# Side-chain changes in an antibody Fv against a tail assembly chaperone

The target is a tail assembly chaperone from Ancylobacter: MPIMDQLHTAQAATIPMVRVRHGSVVFDIDSLDEALAFATAHPHPGGAYEEMLRLLRGATDPEDVAEAGHAFQWWAEATNLVAGPVRC

The starting Fv, numbered sequentially along each chain, is: VH: QVQLVQSGAEVKKPGASVKVSCKAFGYTFSIQTLHWVRQAPGQGLEWVGWIFPGIGKTNYAQKFQGRVTMTRDTSISTAYMELSRLRSDDTAVYYCARRKSGGRSDSIWGQGTMVTVSS VL: DIQMTQSPSSVSASVGDRVTIACRASESVSNKLNWYQQRPGKAPQLLIYAASTLQSGVPSRFSGSGSGTDFTLTINSLQPEDFATYYCQQGFTTRRTFGGGTKLEIK

Co-folded model of the target and the binder:
Amino acid sequence: MPIMDQLHTAQAATIPMVRVRHGSVVFDIDSLDEALAFATAHPHPGGAYEEMLRLLRGATDPEDVAEAGHAFQWWAEATNLVAGPVRC
Amino acid sequence: QVQLVQSGAEVKKPGASVKVSCKAFGYTFSIQTLHWVRQAPGQGLEWVGWIFPGIGKTNYAQKFQGRVTMTRDTSISTAYMELSRLRSDDTAVYYCARRKSGGRSDSIWGQGTMVTVSS
Amino acid sequence: DIQMTQSPSSVSASVGDRVTIACRASESVSNKLNWYQQRPGKAPQLLIYAASTLQSGVPSRFSGSGSGTDFTLTINSLQPEDFATYYCQQGFTTRRTFGGGTKLEIK
Repeated sequence: MPIMDQLHTAQAATIPMVRVRHGSVVFDIDSLDEALAFATAHPHPGGAYEEMLRLLRGATDPEDVAEAGHAFQWWAEATNLVAGPVRC
Repeated sequence: QVQLVQSGAEVKKPGASVKVSCKAFGYTFSIQTLHWVRQAPGQGLEWVGWIFPGIGKTNYAQKFQGRVTMTRDTSISTAYMELSRLRSDDTAVYYCARRKSGGRSDSIWGQGTMVTVSS
Repeated sequence: DIQMTQSPSSVSASVGDRVTIACRASESVSNKLNWYQQRPGKAPQLLIYAASTLQSGVPSRFSGSGSGTDFTLTINSLQPEDFATYYCQQGFTTRRTFGGGTKLEIK
């Protein structure tokens, strides 16, 4: 497929930043690609995990991107992966 | 099956507030954005705003900033839209709706709630 | 916010006619343009999304075209159930906006 730039724009799209933790390491997630990579590497079945992954993979327009980012944030919160003691 | 069921019609006086509810069935309420759209009699569709129920994030049309509040209770899969300082031109049918998304979510609209603002 | 302008505001047509409805955005919305059909007394229903993709269950006599700022909805061979009001709506930004609507009436 010669139209690589069109396909990857939604996956590289910026989302509101979510700071997450795995072990002692903190990650600042601010794109769909990063969210998908983190969630795939650290599966956690709570928080509608499979539906959240579907949203991350299927985002095609800016509202999809916003929705997927909010879903990732919700999943991270529901499964206690959010790092950000200043907020907590 | 997926559906959105709204509260019943309301009659209000100018200056009052109204709170319309929208209960979701058949899908994961917390993870899908819910829109509110209104339609004055004989007029077109007007977007009011959206809420993402899982985290309570909202976005309101500029026209409604300061008068609309969208909330939800995820334990009963119900969203709410409250509009304050009502005036006669707020008379409309208010719909809640889930948009079609890239995930596989289909467009679903509630049945509408008539809000009449009159003296 | 992106302003959406529909034309005409109403059109009278007969069963079997071909009708075209236009929608113009104040700035580019790429192909993120939806069309809704609203029959009297009913909630709107999605007809077309992404400018040209028919929603499941929508008859093939409906088609959409355009990108950027100029879009059209075409209905070939009108049927009695097609007499309704049609709205375009941009999905490019998270702050949705609708066109003013086009009422399609029986002649």

All structures and binding effects here are computed rather than measured, so they may be mistaken.

## 1. Heavy-chain F52D and G103W

Heavy-chain F52 rests against target E67, H70 and A71, while heavy-chain G103 grazes target R54 and G58. With both mutations, predicted binding is far weaker, and the starting design remains the reference. The variant has no reliable pose to inspect. An aspartate near E67 probably trades packing for repulsion, though the bulky tryptophan could also be responsible.

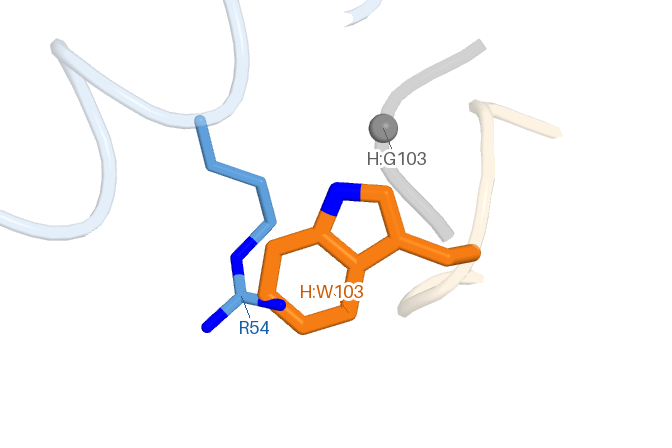
Heavy-chain G103W, laid onto the reference pose near target R54, with the old residue gray, the new one orange and the target blue. Throughout, dashed lines are the polar contacts of just the one model drawn; only those that persist from model to model count as bonds in the text.

## 2. Heavy-chain T33V and S101Y

Heavy-chain T33 hydrogen-bonds to target E67 through both backbone and side chain, and heavy-chain S101 brushes target L55, D64 and E67. The pair scores far below the reference, and its placement is uncertain. Valine keeps threonine's shape but lacks the hydroxyl that E67 uses, and tyrosine may be too large for the serine's space.

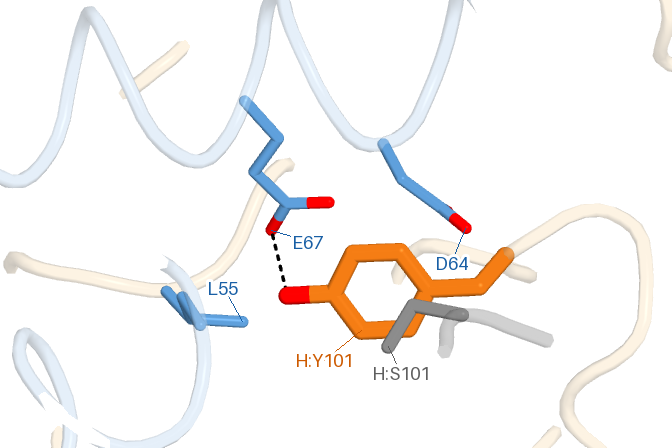
Heavy-chain S101Y with target L55, D64 and E67.

## 3. Light-chain F92Q

Light-chain F92, in CDR-L3, makes only glancing contact with target P62. The modelled interaction gets stronger with glutamine, and this variant becomes the reference. Q92 touches P62 just as lightly, so the contacts do not explain the gain. A polar side chain may simply suit a spot where a ring finds little to pack against.

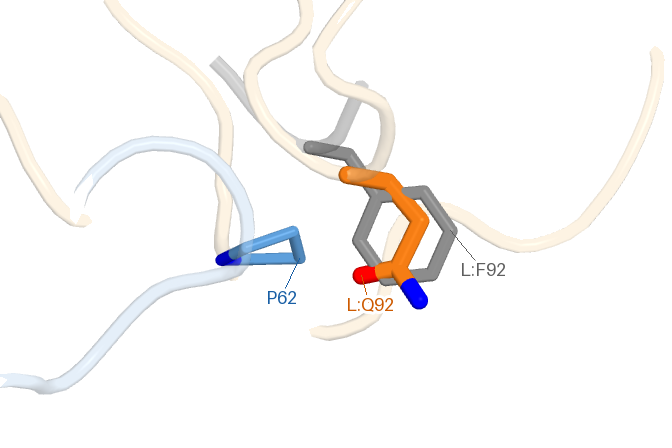
Light-chain F92Q beside target P62.

## 4. Heavy-chain I31Y and G102N

Heavy-chain I31 nestles among target E51, M52, L55, A71 and W74, and the backbone of heavy-chain G102 hydrogen-bonds to target D64. These mutations are predicted to diminish binding sharply, and no dependable pose emerges. Tyrosine may overfill the largely hydrophobic patch, or asparagine may restrict a loop that needs glycine's flexibility.

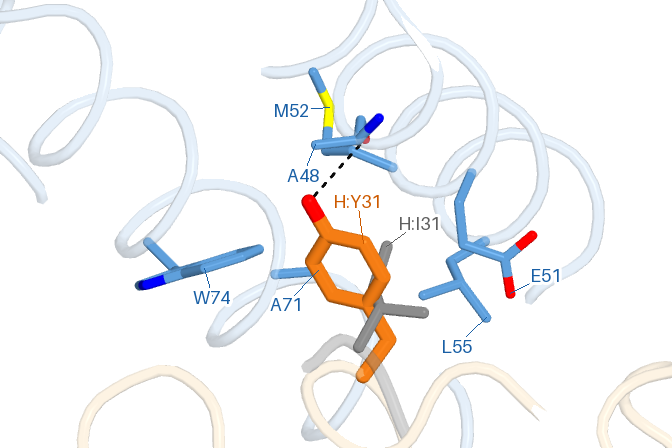
Heavy-chain I31Y among target A48, E51, M52, L55, A71 and W74.

## 5. Heavy-chain S30T and light-chain G91D

Heavy-chain S30 lies against target W74, while light-chain G91 skims target P62. Predicted binding is weaker, so neither mutation is kept. T30 retains the packing and adds a hydrogen bond to W74, and heavy-chain I31 picks up target A48. However, D91 puts a carboxylate near target E63, and that repulsion plausibly outweighs the added contacts.

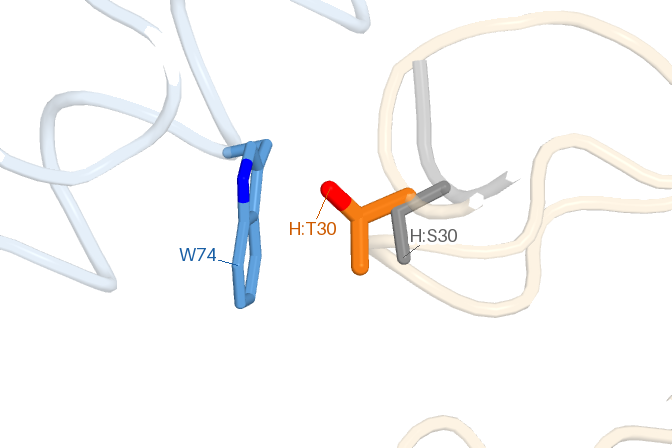
Heavy-chain S30T next to target W74.

## 6. Heavy-chain T33A and R99I

Heavy-chain T33 hydrogen-bonds to target E67, and heavy-chain R99, in CDR-H3, forms salt bridges with target D61, E63, D64 and E67. The modelled interaction gets much weaker, leaving no trustworthy pose. Both replacements are nonpolar, so the acidic cluster presumably loses a hydroxyl partner and a countercharge together. Their separate costs cannot be read from this step.

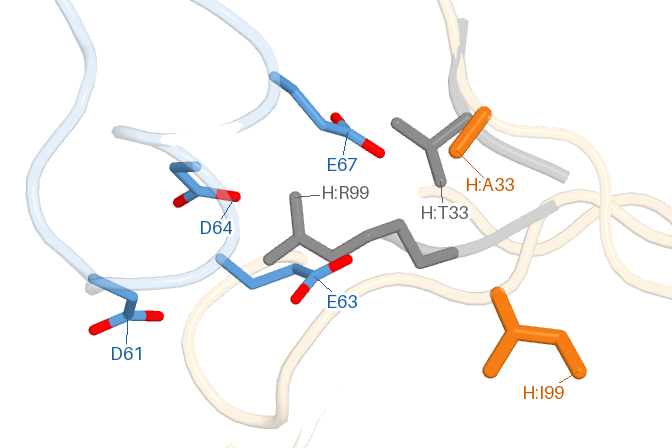
Heavy-chain R99I and T33A with target D61, E63, D64 and E67.

## 7. Heavy-chain S30A and Q32S

In CDR-H1, S30 contacts target W74 and Q32 just reaches target E67. Together the mutations are predicted to boost binding, and both enter the reference. A30 still packs against W74, S32 lightly touches target E51 and E67, and heavy-chain R104 gains a salt bridge to E51. Alanine may suit the indole better, or the smaller residue at 32 may make room for the arginine.

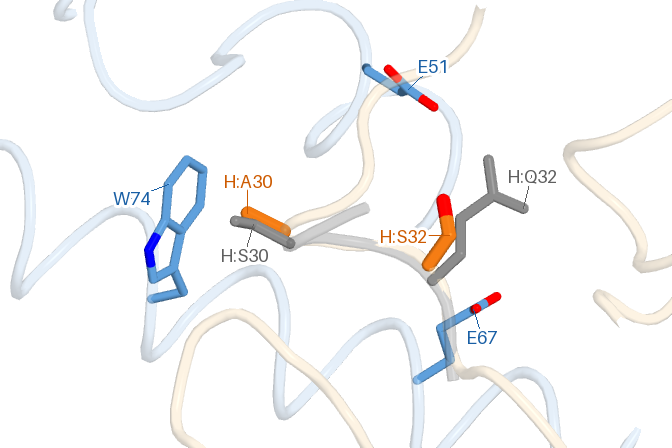
Heavy-chain S30A and Q32S with target E51, E67 and W74.

## 8. Heavy-chain T33E and K100Q

Heavy-chain T33 both packs against and hydrogen-bonds to target E67, whereas heavy-chain K100 has no persistent target contact. This variant scores well below the reference, a large drop.

Q100 also finds no partner. E33 keeps only the backbone bond to E67 and brings negative charge close to target E63. Heavy-chain H35, W50 and R99 lose their hold on target E63, H70 and D61, respectively, although R99 gains packing against target D64. Repulsion at position 33 is the likeliest cause.

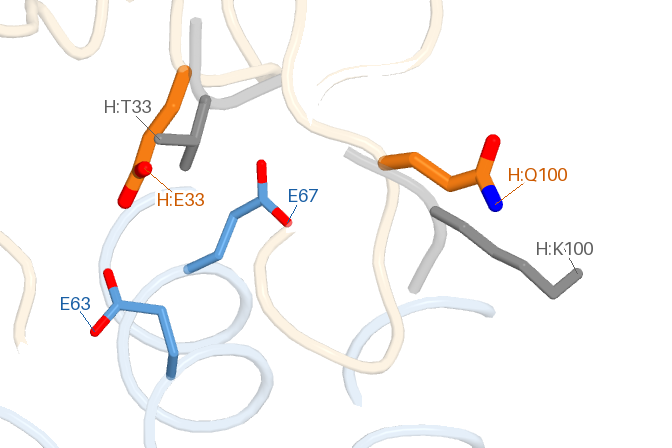
Heavy-chain T33E and K100Q with target E63 and E67.

## 9. Heavy-chain S101Q and R104N

Heavy-chain S101 sits at the fringe of target L55, D64 and E67. Heavy-chain R104 forms salt bridges with target E51 and E67 and leans on L55. Predicted binding is weaker after the swap, and the reference stands. Q101 now packs against L55 and heavy-chain I31 reaches target A48, but N104 makes no lasting contact. The new packing apparently fails to repay the loss of a positive charge beside an acidic surface.

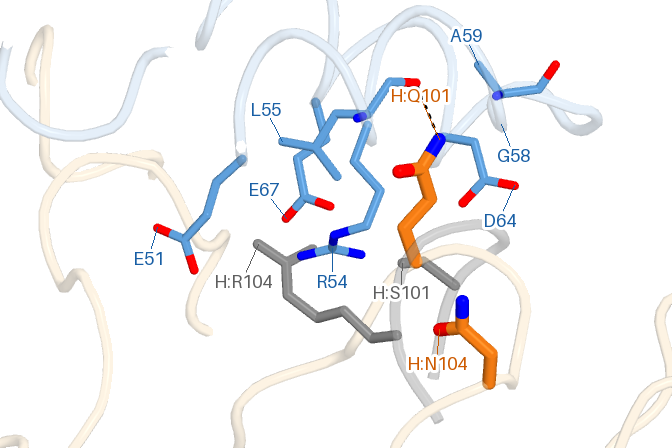
Heavy-chain S101Q and R104N with target E51, R54, L55, G58, A59, D64 and E67.

## 10. Heavy-chain S32T and T33S

Heavy-chain S32 grazes target E51 and E67, and its neighbour T33 holds E67 through packing and hydrogen bonds. The mutations effectively move a methyl group one residue along. The modelled interaction gets far weaker.

T32 keeps the same light contacts, and S33 retains the bonds to E67 while adding another to target E63. Yet heavy-chain W50, F52 and I55 lose their packing against target H70, A71 and Q73, respectively. The T33 methyl may help seat CDR-H2, though crowding from T32 cannot be excluded.

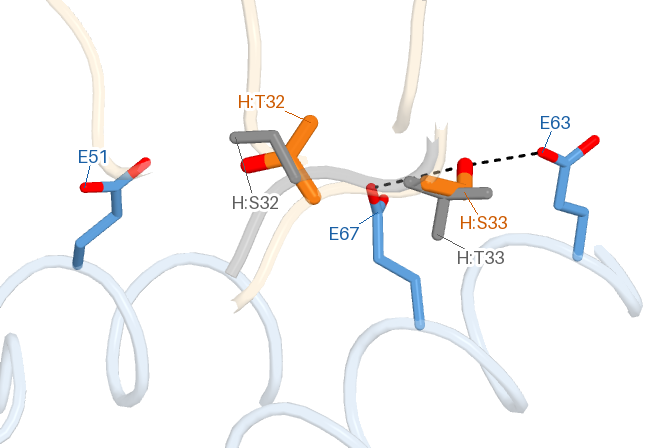
Heavy-chain T33S and S32T with target E51, E63 and E67.

## 11. Heavy-chain A30P and light-chain K32Y

Heavy-chain A30 rests on target W74, and light-chain K32 lies against target D61. The combination is predicted to boost binding greatly and becomes the reference.

P30 stays on W74, while Y32 covers both D61 and target P62. Light-chain R96 adds packing against target E63. In CDR-H3, a backbone bond from G103 to target T60 replaces that from G102 to target D64, and R104 gives up its salt bridges to target E51 and E67. The tyrosine ring probably offers the target loop a broader surface, and proline may stiffen CDR-H1, but the credit cannot be divided.

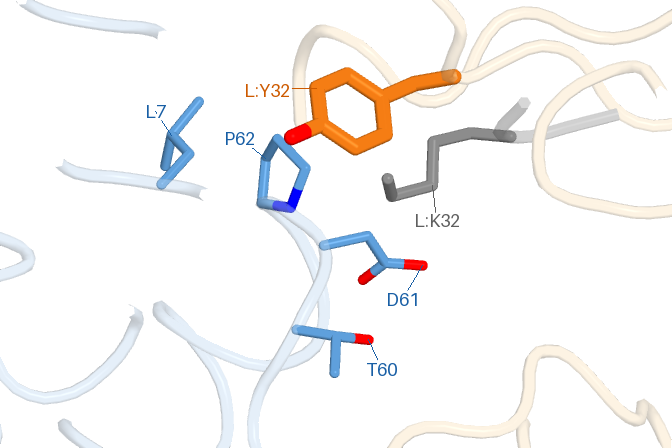
Light-chain K32Y with target L7, T60, D61 and P62.

## 12. Heavy-chain R99H and light-chain Q92F

Heavy-chain R99 pairs its charge with target D61, E63 and D64, while light-chain Q92 brushes target P62. Predicted binding is much weaker than for the reference.

F92 still only brushes P62, and H99 has no stable contact. Heavy-chain S101, G102 and R104 pick up target E67, D64 and E51, respectively, as heavy-chain G103 releases target T60. Histidine, shorter and mostly neutral, probably cannot replace arginine here. Step 3 suggests that the phenylalanine costs something too.

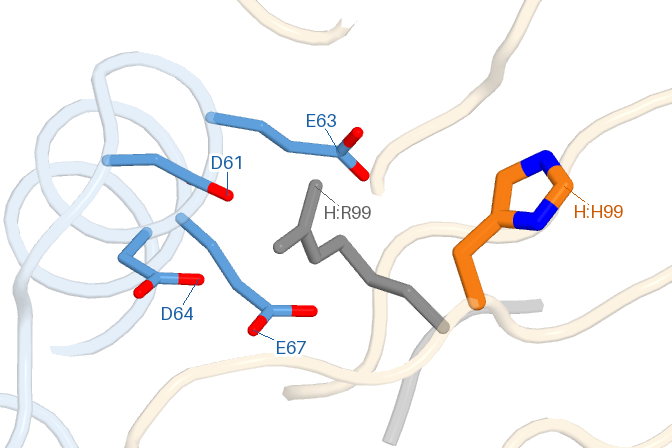
Heavy-chain R99H with target D61, E63, D64 and E67.

## 13. Heavy-chain K57L and light-chain Q92V

Heavy-chain K57 lies along target H70, and light-chain Q92 is in marginal contact with target P62. The variant scores below the reference and is set aside. Both new residues keep those contacts, but heavy-chain I55 leaves H70, while heavy-chain S101 gains a hydrogen bond to target E67. The contacts give no clear explanation, though a preference for a polar residue at 92 would fit steps 3 and 12.

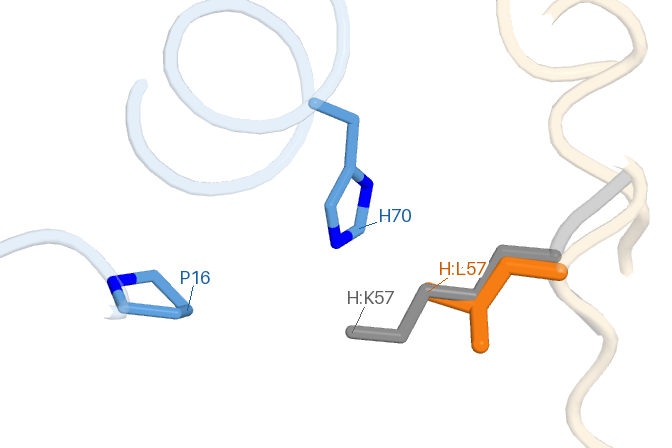
Heavy-chain K57L with target P16 and H70.

## 14. Heavy-chain F52I

The ring of heavy-chain F52 spans target E67, H70 and A71. This mutation alone is predicted to diminish binding severely. I52 reaches only H70, and the pose shifts: heavy-chain W50 comes off H70, and heavy-chain I55 comes off target Q73 and W74. New contacts from heavy-chain T28, G102 and R104 do not compensate. Hydrophobicity seems insufficient without the broad, flat ring, which is also consistent with step 1.

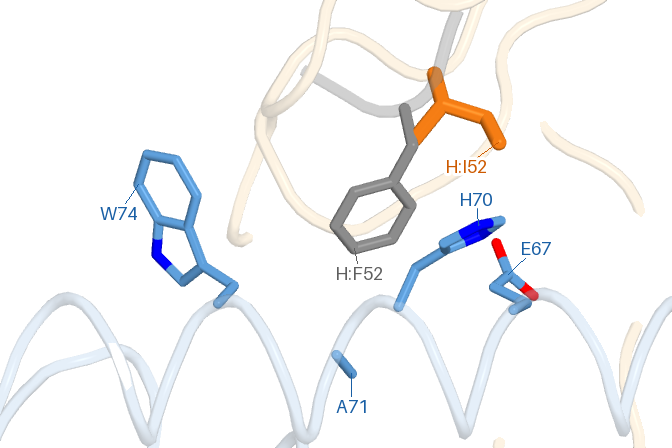
Heavy-chain F52I with target E67, H70, A71 and W74.

## 15. Heavy-chain H35D

Heavy-chain H35, which hydrogen-bonds to target E63 in the starting design, only grazes it in the reference. With aspartate, the modelled interaction gets far weaker. D35 has no consistent target contact, heavy-chain R99 loses its salt bridges to target D61 and D64, and heavy-chain I31 loses target L55. The carboxylate may draw R99 away from the target or repel the acidic surface.

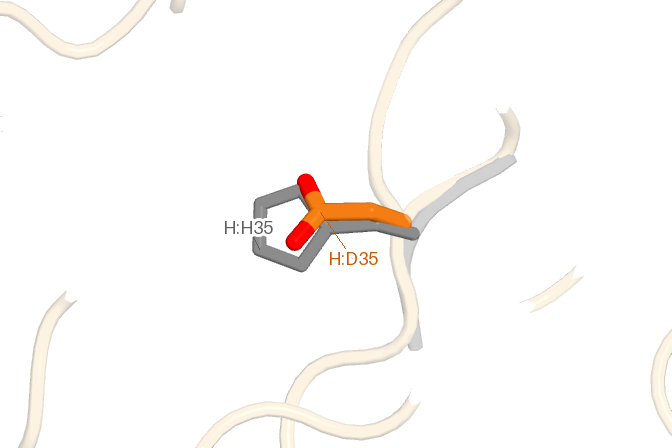
Heavy-chain H35D, with the old binder laid onto the new pose and no target residue close enough to draw.

## What the predictions favor

The best design comes from step 11 and scores far above the start. It carries heavy-chain S30P and Q32S with light-chain K32Y and F92Q.

Its sequence is: VH: QVQLVQSGAEVKKPGASVKVSCKAFGYTFPISTLHWVRQAPGQGLEWVGWIFPGIGKTNYAQKFQGRVTMTRDTSISTAYMELSRLRSDDTAVYYCARRKSGGRSDSIWGQGTMVTVSS VL: DIQMTQSPSSVSASVGDRVTIACRASESVSNYLNWYQQRPGKAPQLLIYAASTLQSGVPSRFSGSGSGTDFTLTINSLQPEDFATYYCQQGQTTRRTFGGGTKLEIK

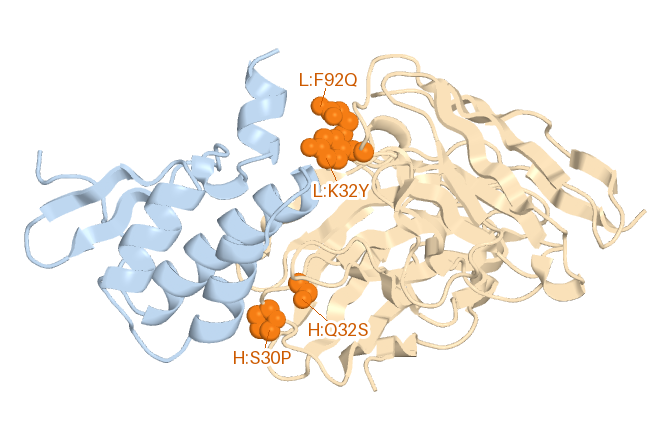
The final complex, with the target pale blue, the binder pale orange and the side chains that differ from the start as orange spheres.

Against the target's acidic stretch of D61, E63, D64 and E67, the predictions favor positive charge and hydrogen-bond donors. Heavy-chain R99 and light-chain R96 supply the salt bridges, heavy-chain T33 bonds to E67, and histidine is preferred to aspartate at heavy-chain 35. Every variant that replaces T33 or R99 scores far lower, although each carries a second mutation.

Against the helical surface around target L55, H70, A71 and W74, they favor closely fitted hydrophobic groups: isoleucine at heavy-chain 31 and an aromatic ring at heavy-chain 52, flanked by W50 and I55. At the edges, they favor heavy-chain P30 together with light-chain Y32, a small residue at heavy-chain 32 and glutamine at light-chain 92.

They argue against placing carboxylates near the acidic stretch, removing its countercharges or giving up the ring at heavy-chain 52. Large aromatics at heavy-chain 31, 101 and 103 also look risky, though they appear only in paired mutations.